# Side-chain preferences of an antibody Fv against a RidA family protein

## The starting complex

The starting design is a 222-residue antibody Fv that lies across helices and neighbouring loops of a RidA family protein from Actinomycetes. All structures are computed, and the effect of each mutation is inferred from prediction rather than measured. Residues are numbered sequentially along each chain, not by an antibody convention.

Target sequence: MSAALTPPPAQTFRAVTGTLVMFAGVVGVDDAWRPVKGSFLDEAAAVFARLNSNLADAGLDRDSVVSARCYLTDFADFADFNVAWQAFFGPGAPPRTTIGATLHPPFRFEIEIVAEKPAPAIAPEKGTHP

Starting design: VH: QVQLQQSGAELVKPGASVKLSCKASGYTYTYYYIYWVKQRPGQGLEWIGEILISSAITNFNEKFKSKATLTVDKSSSTAYMQLSSLTSEDSAVYYCTRGIVLGYWGQGTLVTVSA VL: DIQMTQSPASLSVSVGETVTITCRASENLQNMLAWYQQKQGKSPQLLVYAASKLADGVPSRFSGSGSGTQYSLKINSLQSEDFGSYYCQHFLKLPITFGGGTKLEIK

Co-folded model of the target and the binder:
């Protein structure tokens, strides 16, 4: 019998009522768009830091994220990916899909998110009938 | 190799302010956090807050939100922490640290608040 | 805030003994827990992350275990260089908090 796998540290679903905001995929680059060097955790930290900056530019934060697609070139990095993921999203992490992919060298990790901007409040109209 | 070099020891009077620095060097880029940690003599560790070097986004432990101000000079990869309205409770060693798992620590800066 | 309770607060042991230090959290950490060693006059150094992963260069006599709210650091066959203070720390959510520490002293 094979060993049981660890459940992903992520919600199974997230319902939305606001406007969806689509973000471009993020890879680990520096300010000059050169690939960051170092361990997988160094690369992942840069990816999530860039993601956080992109969210802030849209007036959002990590709690606004409602879905993620995660791409790894090598599943030997899966445990360290989960460490970086949980450090960024914490206990309320959004639903995700993680798959193996060929990425443009030398990247090992890419993430694509969808976030939610809350719907504007709409005051109820006063009724004058019945 | 990431290295964190902190500023030297400070001897200050109650009520004053002090500004501590933490310079990152080595293979660096701006997409990382610097975390600040307080250790009083013979006591444990307290997380003060964090700053993202690329954008100056901060988060604070509520205990320290009115005590500490975090800033960054992105061009020199230097993070700063200003501690205001110093009291004897602020006498401690202050560390900066980096990484998701805090694998890189500065050497610490001793702050002594003495009348 | 997540409260971290570390025990024992101090421990007097001899070289060659096996030591276990425990850390209890006020809520499930989902294995987002690290252990640090701090020698006298030095900055903390990472020993273990993600509850059980050994940091680079750390001797195999150190091991971490546990899940949920209960975690342990074990030092097999204690060496003279292992004396100092040990801290657990969660990194599940902000604010990050540390255990109160365990001072490991030579008997």
């Amino acid at each position: 019998m094979s060993a049981a796998l660890t459940p992903p540290p992520a919600q199974t679903f997230r319902a939305v009522t606001g406007t969806l905001v689509m973000f471009a995929g993020v890879v680990g680059v520096d300010d000059a768009w050169r690939p960051v060097k170092g361990s997988f955790l160094d690369e992942a930290a840069a990816v999530f830091a860039r993601l956080n900056s992109n969210l802030a530019d849209a007036g959002l934060d990590r709690d606004s994220v409602v879905s993620a697609r995660c791409y790894l070139t090598d599943f030997a990095d899966f445990a360290d990916f989960n460490v970086a993921w949980q450090a960024f999203f914490g206990p309320g992490a959004p639903p995700r899909t993680t798959i193996g992919a060929t990425l443009h060298p030398p990247f090992r990790f890419e993430i694509e998110i969808v976030a939610e901007k809350p719907a504007p409040a709409i005051a109820p109209e006063k009724g004058t009938h019945p | 190799q990431v290295q964190l070099q902190q500023s030297g020891a400070e001897l200050v009077k109650p009520g004053a302010s002090v500004k501590l620095s933490c310079k990152a060097s080595g293979y660096t880029y701006t997409y990382y956090y610097i975390y600040w940690v307080k250790q009083r003599p013979g006591q444990g560790l307290e997380w003060i807050g964090e700053i993202l070097i690329s954008s100056a986004i901060t988060n604070f432990n509520e205990k320290f939100k009115s005590k500490a101000t975090l800033t960054v000079d992105k061009s020199s990869s230097t993070a700063y922490m200003q501690l205001s309205s110093l009291t004897s409770e602020d006498s401690a060693v202050y560390y900066c640290t980096r990484g998701i798992v805090l694998g890189y620590w500065g050497q610490g800066t001793l702050v002594t608040v003495s009348a | 805030d997540i409260q971290m309770t570390q025990s024992p607060a101090s421990l007097s042991v001899s070289v060659g003994e096996t030591v276990t230090i425990t850390c209890r959290a006020s809520e499930n950490l989902q294995n987002m827990l690290a252990w640090y060693q701090q020698k006298q006059g030095k900055s903390p150094q990472l020993l273990v992350y993600a509850a059980s992963k050994l940091a680079d260069g750390v001797p195999s006599r150190f091991s971490g275990s546990g899940s949920g709210t209960q975690y342990s650091l074990k030092i097999n066959s204690l060496q003279s260089e292992d004396f100092g203070s040990y801290y657990c720390q969660h990194f599940l959510k902000l604010p990050i908090t540390f255990g109160g520490g365990t001072k490991l002293e030579i008997k």

Heavy-chain Y29, T30 and Y31, in CDR-H1, cover the target loop around D30 and D31. Heavy-chain Y33 hydrogen-bonds to target N52 and R62, while CDR-H2 and CDR-H3 rest on helical alanines. The light chain covers target L41 and the stretch from D80 to P91. Each variant is built on, and compared with, the current lead, initially this design.

## The heavy-chain loops and the helical face

The heavy-chain Y29F/Y33W variant is predicted to bind much worse, and no reliable pose emerges. Phenylalanine keeps the ring that lies against target D30, V36 and A46 but lacks the hydroxyl that reaches the backbone of D42. Tryptophan is larger than tyrosine and may be unable to reproduce its hydrogen bonds to target N52 and R62.

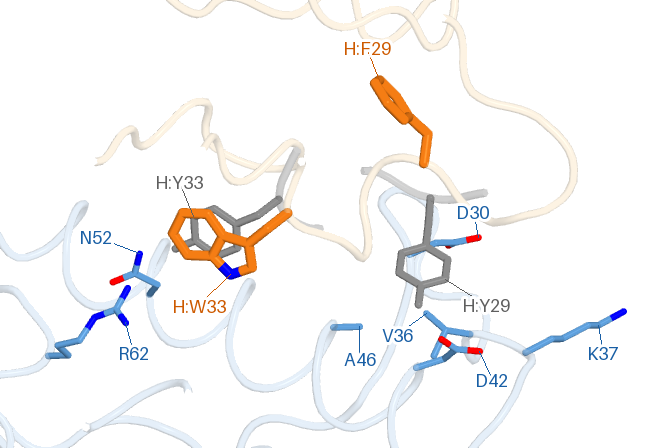
Heavy-chain Y29F/Y33W laid onto the earlier pose near target D30, V36, N52 and R62, with old side chains gray, new ones orange and target residues blue. Dashes in these pictures mark polar contacts in a single prediction; the text goes by what most predictions agree on, which may be fewer bonds.

With heavy-chain Y32K/V101Q, the Fv is expected to grip far more loosely than the current lead, and its placement is uncertain. The original residues only graze target A49 and V83, respectively, so lost contacts explain little. The more polar replacements may instead disturb the packing of the loops themselves.

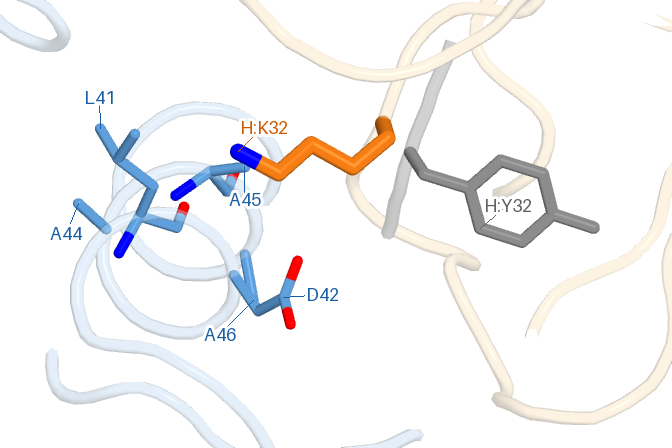
Heavy-chain Y32K laid onto the earlier pose near target L41, D42, A45 and A46.

Heavy-chain S55D with light-chain Y49A performs far worse in prediction, leaving the binding mode unresolved. Alanine removes a framework tyrosine that rests on target L41 and hydrogen-bonds to D80. Aspartate replaces a serine at the edge of target S53, adding negative charge near an acidic part of the helix. Either could be responsible.

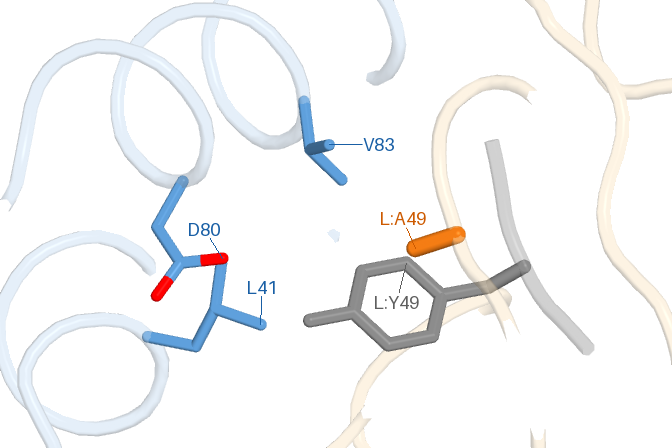
Light-chain Y49A with target L41, D80 and V83.

Heavy-chain Y29W/I100D severely hurts predicted binding and yields no dependable complex. Tryptophan enlarges the ring beside target D30 and V36. Aspartate replaces an isoleucine seated on target A45 and A84, whose methyl groups could not compensate a carboxylate for the water it would shed.

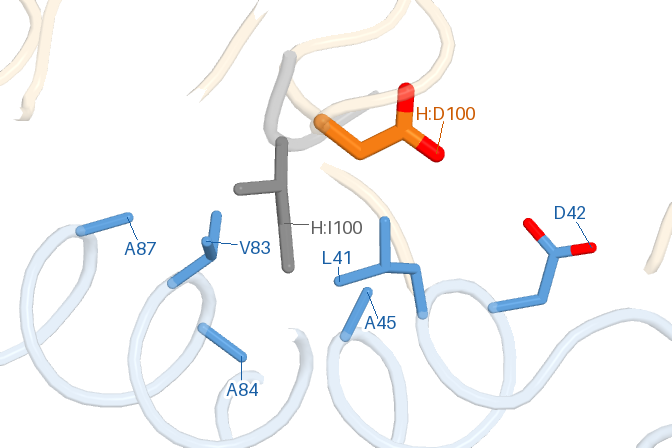
Heavy-chain I100D laid onto the earlier pose near target L41, A45, V83 and A84.

For heavy-chain S54G/I57L, computed binding is about that of the current lead, which is retained. Glycine gives up a marginal contact with target S53, and leucine leaves A56 to brush N52. Meanwhile, heavy-chain Y31 gains contact with target S53, and heavy-chain I100 with A44. This edge of CDR-H2 appears to tolerate modest change.

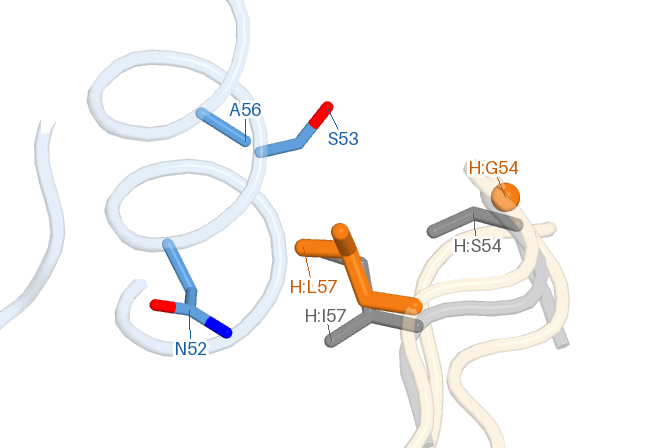
Heavy-chain S54G/I57L with target N52, S53 and A56.

## The light-chain surface and the CDR-H2 rim

The light-chain Q30L/F91R variant is predicted to bind worse, without settling into a clear pose. Leucine cannot make the glutamine's hydrogen bond to target Q86, and arginine puts a charge where phenylalanine covered target V83. Both plausibly mismatch their partners.

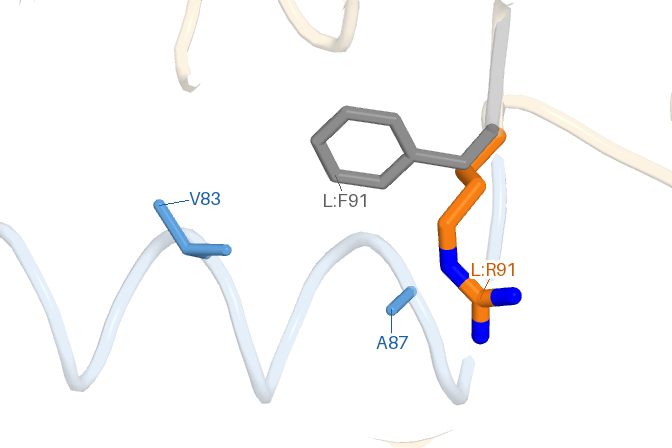
Light-chain F91R laid onto the earlier pose near target V83 and A87.

Once heavy-chain I100F and light-chain L92V are made, the modelled grip is much looser and the pose is in doubt. Both keep hydrophobic character but alter shape. The rigid phenyl ring may not fit over target A45 and A84, while valine may fall short of target P91, which the leucine touches.

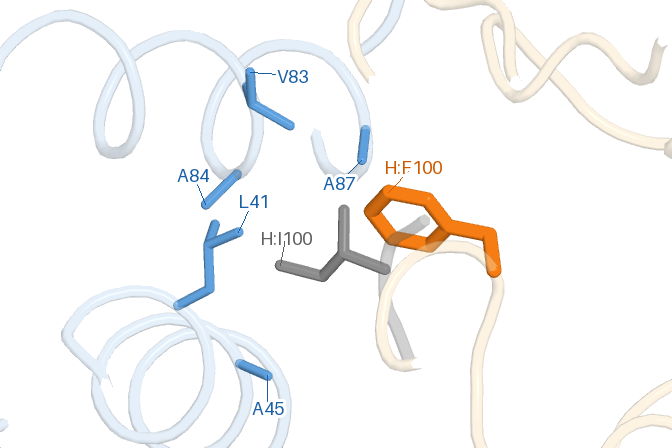
Heavy-chain I100F with target L41, A45, V83, A84 and A87.

Heavy-chain S55K with light-chain Q30E performs far better in prediction, and this variant becomes the current lead. Where serine scarcely reached target S53, lysine lies along it and forms a salt bridge with D57. The glutamate keeps the hydrogen bond to target Q86. Elsewhere, heavy-chain Y104 gains packing and a hydrogen bond at target D42, and heavy-chain T30 adds a backbone hydrogen bond to target D31, although heavy-chain Y29 leaves target A46. The salt bridge is an attractive explanation, consistent with the poor showing of aspartate at this position, but neither mutation is tested alone.

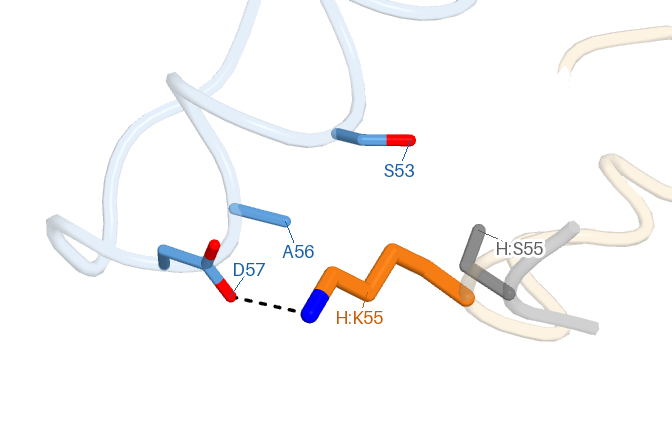
Heavy-chain S55K with target S53, A56 and D57.

## Tyrosines across the interface

Heavy-chain Y33W with light-chain Y49F sharply weakens predicted binding, and no trustworthy pose is found. Phenylalanine could still cover target L41 but cannot hydrogen-bond to D80. Tryptophan again displaces the tyrosine serving target N52 and R62, which in this lead also rests on A49. Its recurrence with a different partner mutation strengthens, without proving, the case for tyrosine there.

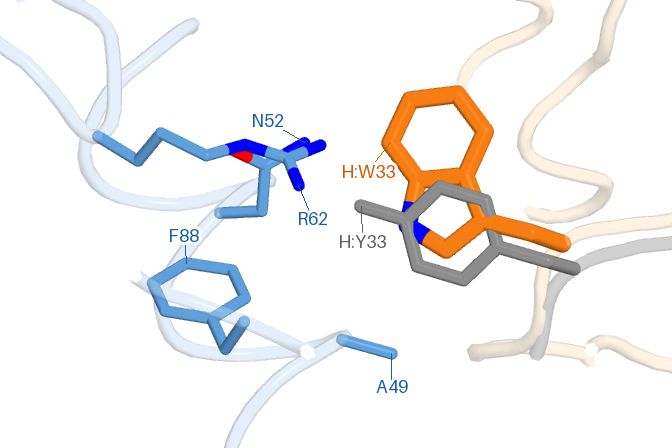
Heavy-chain Y33W with target A49, N52, R62 and F88.

For heavy-chain Y104H with light-chain Y49D, computed binding is far weaker and the Fv cannot be placed with confidence. The shorter histidine may miss the tyrosine's hydrogen bond to target D42. Aspartate removes the ring from target L41 and would probably repel D80, the former hydrogen-bond partner.

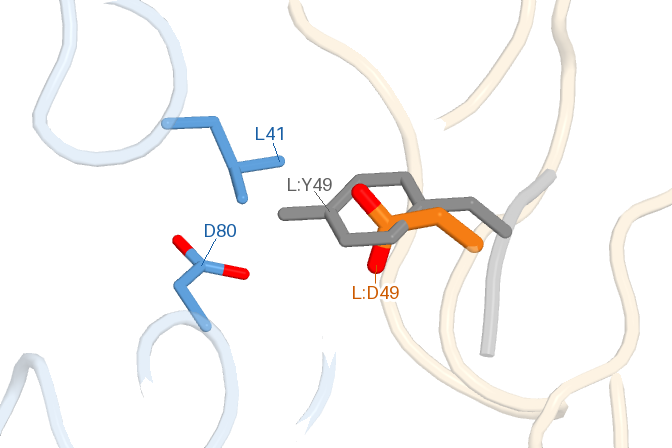
Light-chain Y49D with target L41 and D80.

The heavy-chain Y33L/K55A variant is predicted to bind much worse. Neither new residue holds a persistent contact, so the hydrogen bonds to target N52 and R62 and the salt bridge to D57 disappear together. Heavy-chain Y27, Y29 and Y31 also lose their packing against target K37, V36 and D30, respectively, suggesting that the disturbance spreads along CDR-H1.

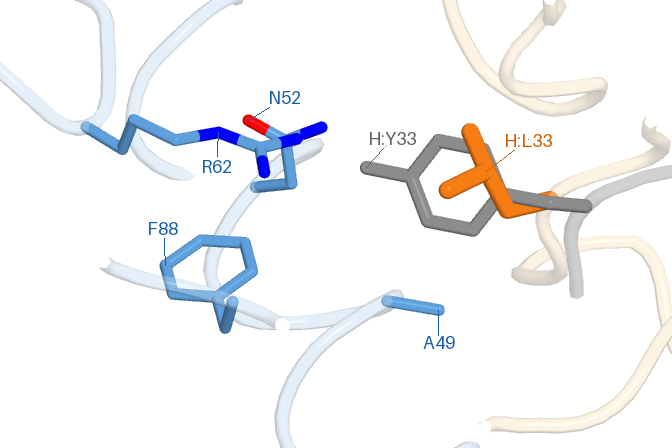
Heavy-chain Y33L with target A49, N52, R62 and F88.

With heavy-chain L52P/Y104R, the expected grip is far looser, and the model offers no firm arrangement. Proline removes the leucine lying on target A49 and N52 and may distort CDR-H2. Arginine could in principle pair with target D42, but any such benefit fails to rescue the combination.

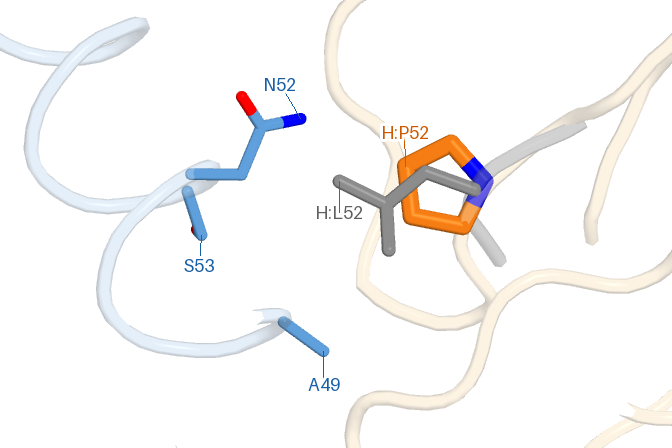
Heavy-chain L52P with target A49, N52 and S53.

## CDR-H1 and the acidic loop

Heavy-chain Y27L/V101Y performs worse than the current lead in prediction. In this lead, heavy-chain Y27 hydrogen-bonds to the backbone of target P35 and lies against V36 and K37; leucine sustains none of this. The new tyrosine covers target V83, which valine only grazed, but light-chain M32 loses that same partner, so the contact may merely change hands. Packing also lapses between heavy-chain Y104 and target D42, and between light-chain Y49 and target D80.

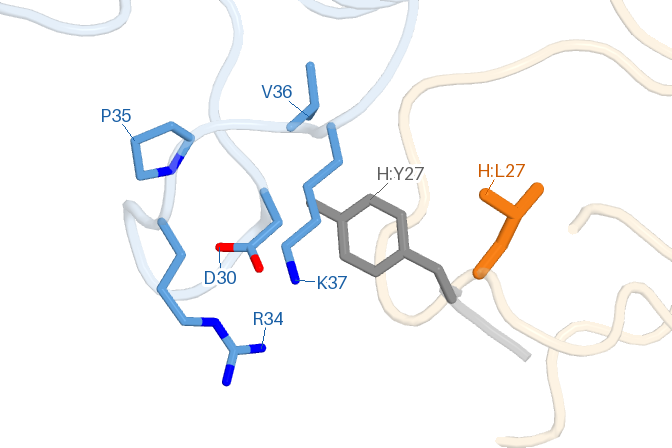
Heavy-chain Y27L with target R34, P35, V36 and K37.

Heavy-chain Y29S/G103E helps predicted binding, and the variant becomes the current lead. Serine keeps contact with target D30 while relinquishing V36. Heavy-chain T28 gains a hydrogen bond to target R34 and heavy-chain I100 extends to target A44, while heavy-chain Y27 and Y104 lose packing on target K37 and D42. The glutamate replaces a glycine with no lasting contact and sits near the like charge of target D42, so its contacts do not explain the gain. The smaller serine may let CDR-H1 settle differently. An aromatic ring is evidently dispensable here, which shifts suspicion in the Y29F/Y33W variant toward the tryptophan.

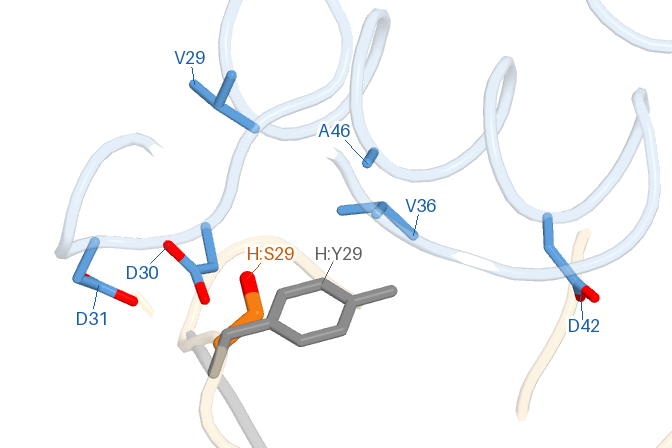
Heavy-chain Y29S with target D30, D31, V36 and D42.

For heavy-chain S29R with light-chain K93D, computed binding is far weaker. Arginine forms a salt bridge with target D31, but heavy-chain T30 loses its hydrogen bonds to that residue while gaining contact with target D30. Heavy-chain T28 also parts from target R34. The aspartate still touches target P91, as lysine did, though its reversed charge may matter. The new salt bridge apparently comes at the expense of a more useful hydrogen-bond network.

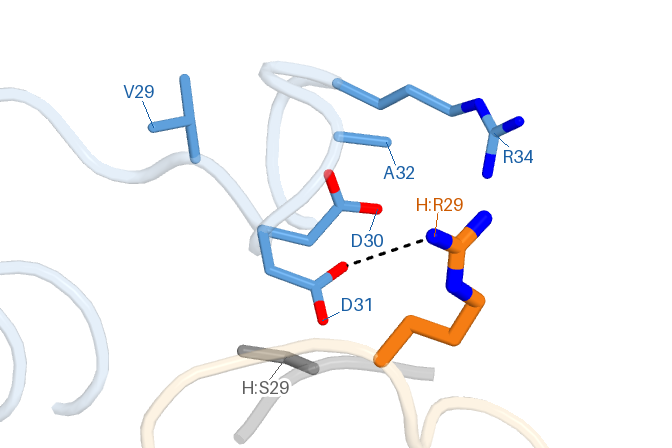
Heavy-chain S29R with target D30, D31 and R34.

The heavy-chain T28D/Y31R variant is predicted to bind much worse, with no credible pose. Aspartate might pair with target R34, the threonine's partner. Arginine, however, replaces a ring that spans target D30, D31, A49, R50 and S53, and brings positive charge near R50. Loss of that broad packing is a plausible cause.

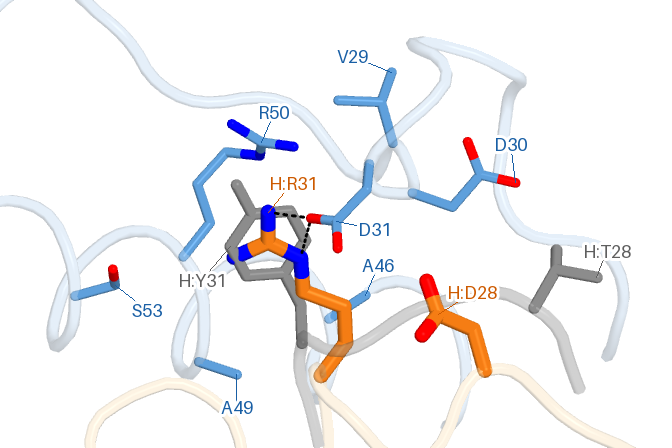
Heavy-chain T28D/Y31R with target D30, D31, A49, R50 and S53.

## The final complex

The best design overall carries heavy-chain Y29S/S55K/G103E and light-chain Q30E. It is predicted to bind far better than the starting design, with a confidently modelled interface.

Final design: VH: QVQLQQSGAELVKPGASVKLSCKASGYTSTYYYIYWVKQRPGQGLEWIGEILISKAITNFNEKFKSKATLTVDKSSSTAYMQLSSLTSEDSAVYYCTRGIVLEYWGQGTLVTVSA VL: DIQMTQSPASLSVSVGETVTITCRASENLENMLAWYQQKQGKSPQLLVYAASKLADGVPSRFSGSGSGTQYSLKINSLQSEDFGSYYCQHFLKLPITFGGGTKLEIK

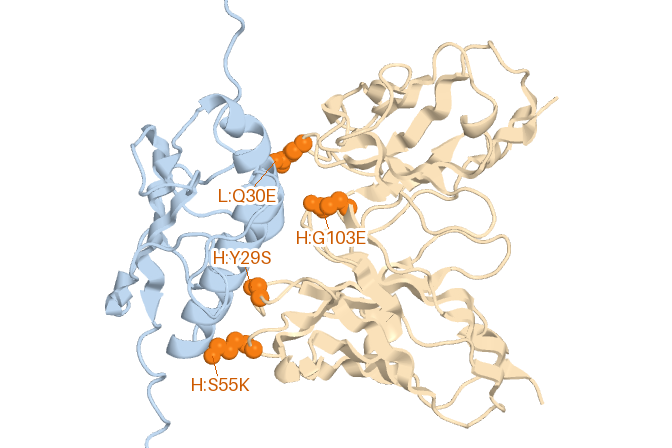
The whole final complex, with the target pale blue, the binder pale orange and side chains that differ from the start as orange spheres.

## What the target asks of a binder

Because every variant carries paired mutations, preferences at single positions remain inferences. The predictions favor tyrosine wherever packing meets polar chemistry: heavy-chain 31 between the target's acidic loop and helix, heavy-chain 33 at target N52 and R62, heavy-chain 104 at target D42, and light-chain 49 at target L41 and D80. They favor aliphatic side chains on the alanine-rich surface, notably heavy-chain L52 and I100, with light-chain M32, F91 and L92 covering target V83, A87 and P91.

Around this core, they favor lysine at heavy-chain 55 opposite target D57, and a polar residue such as glutamate at light-chain 30 for target Q86. Light-chain K53 pairs with target D80 in both the starting and final designs, but is untested. Small polar residues suit heavy-chain 28 to 30, beside target R34, D30 and D31.

The predictions argue against charges on the hydrophobic patches, extra bulk at heavy-chain 33 or 100, negative charge facing target D57 or D80, and salt bridges that displace existing hydrogen bonds.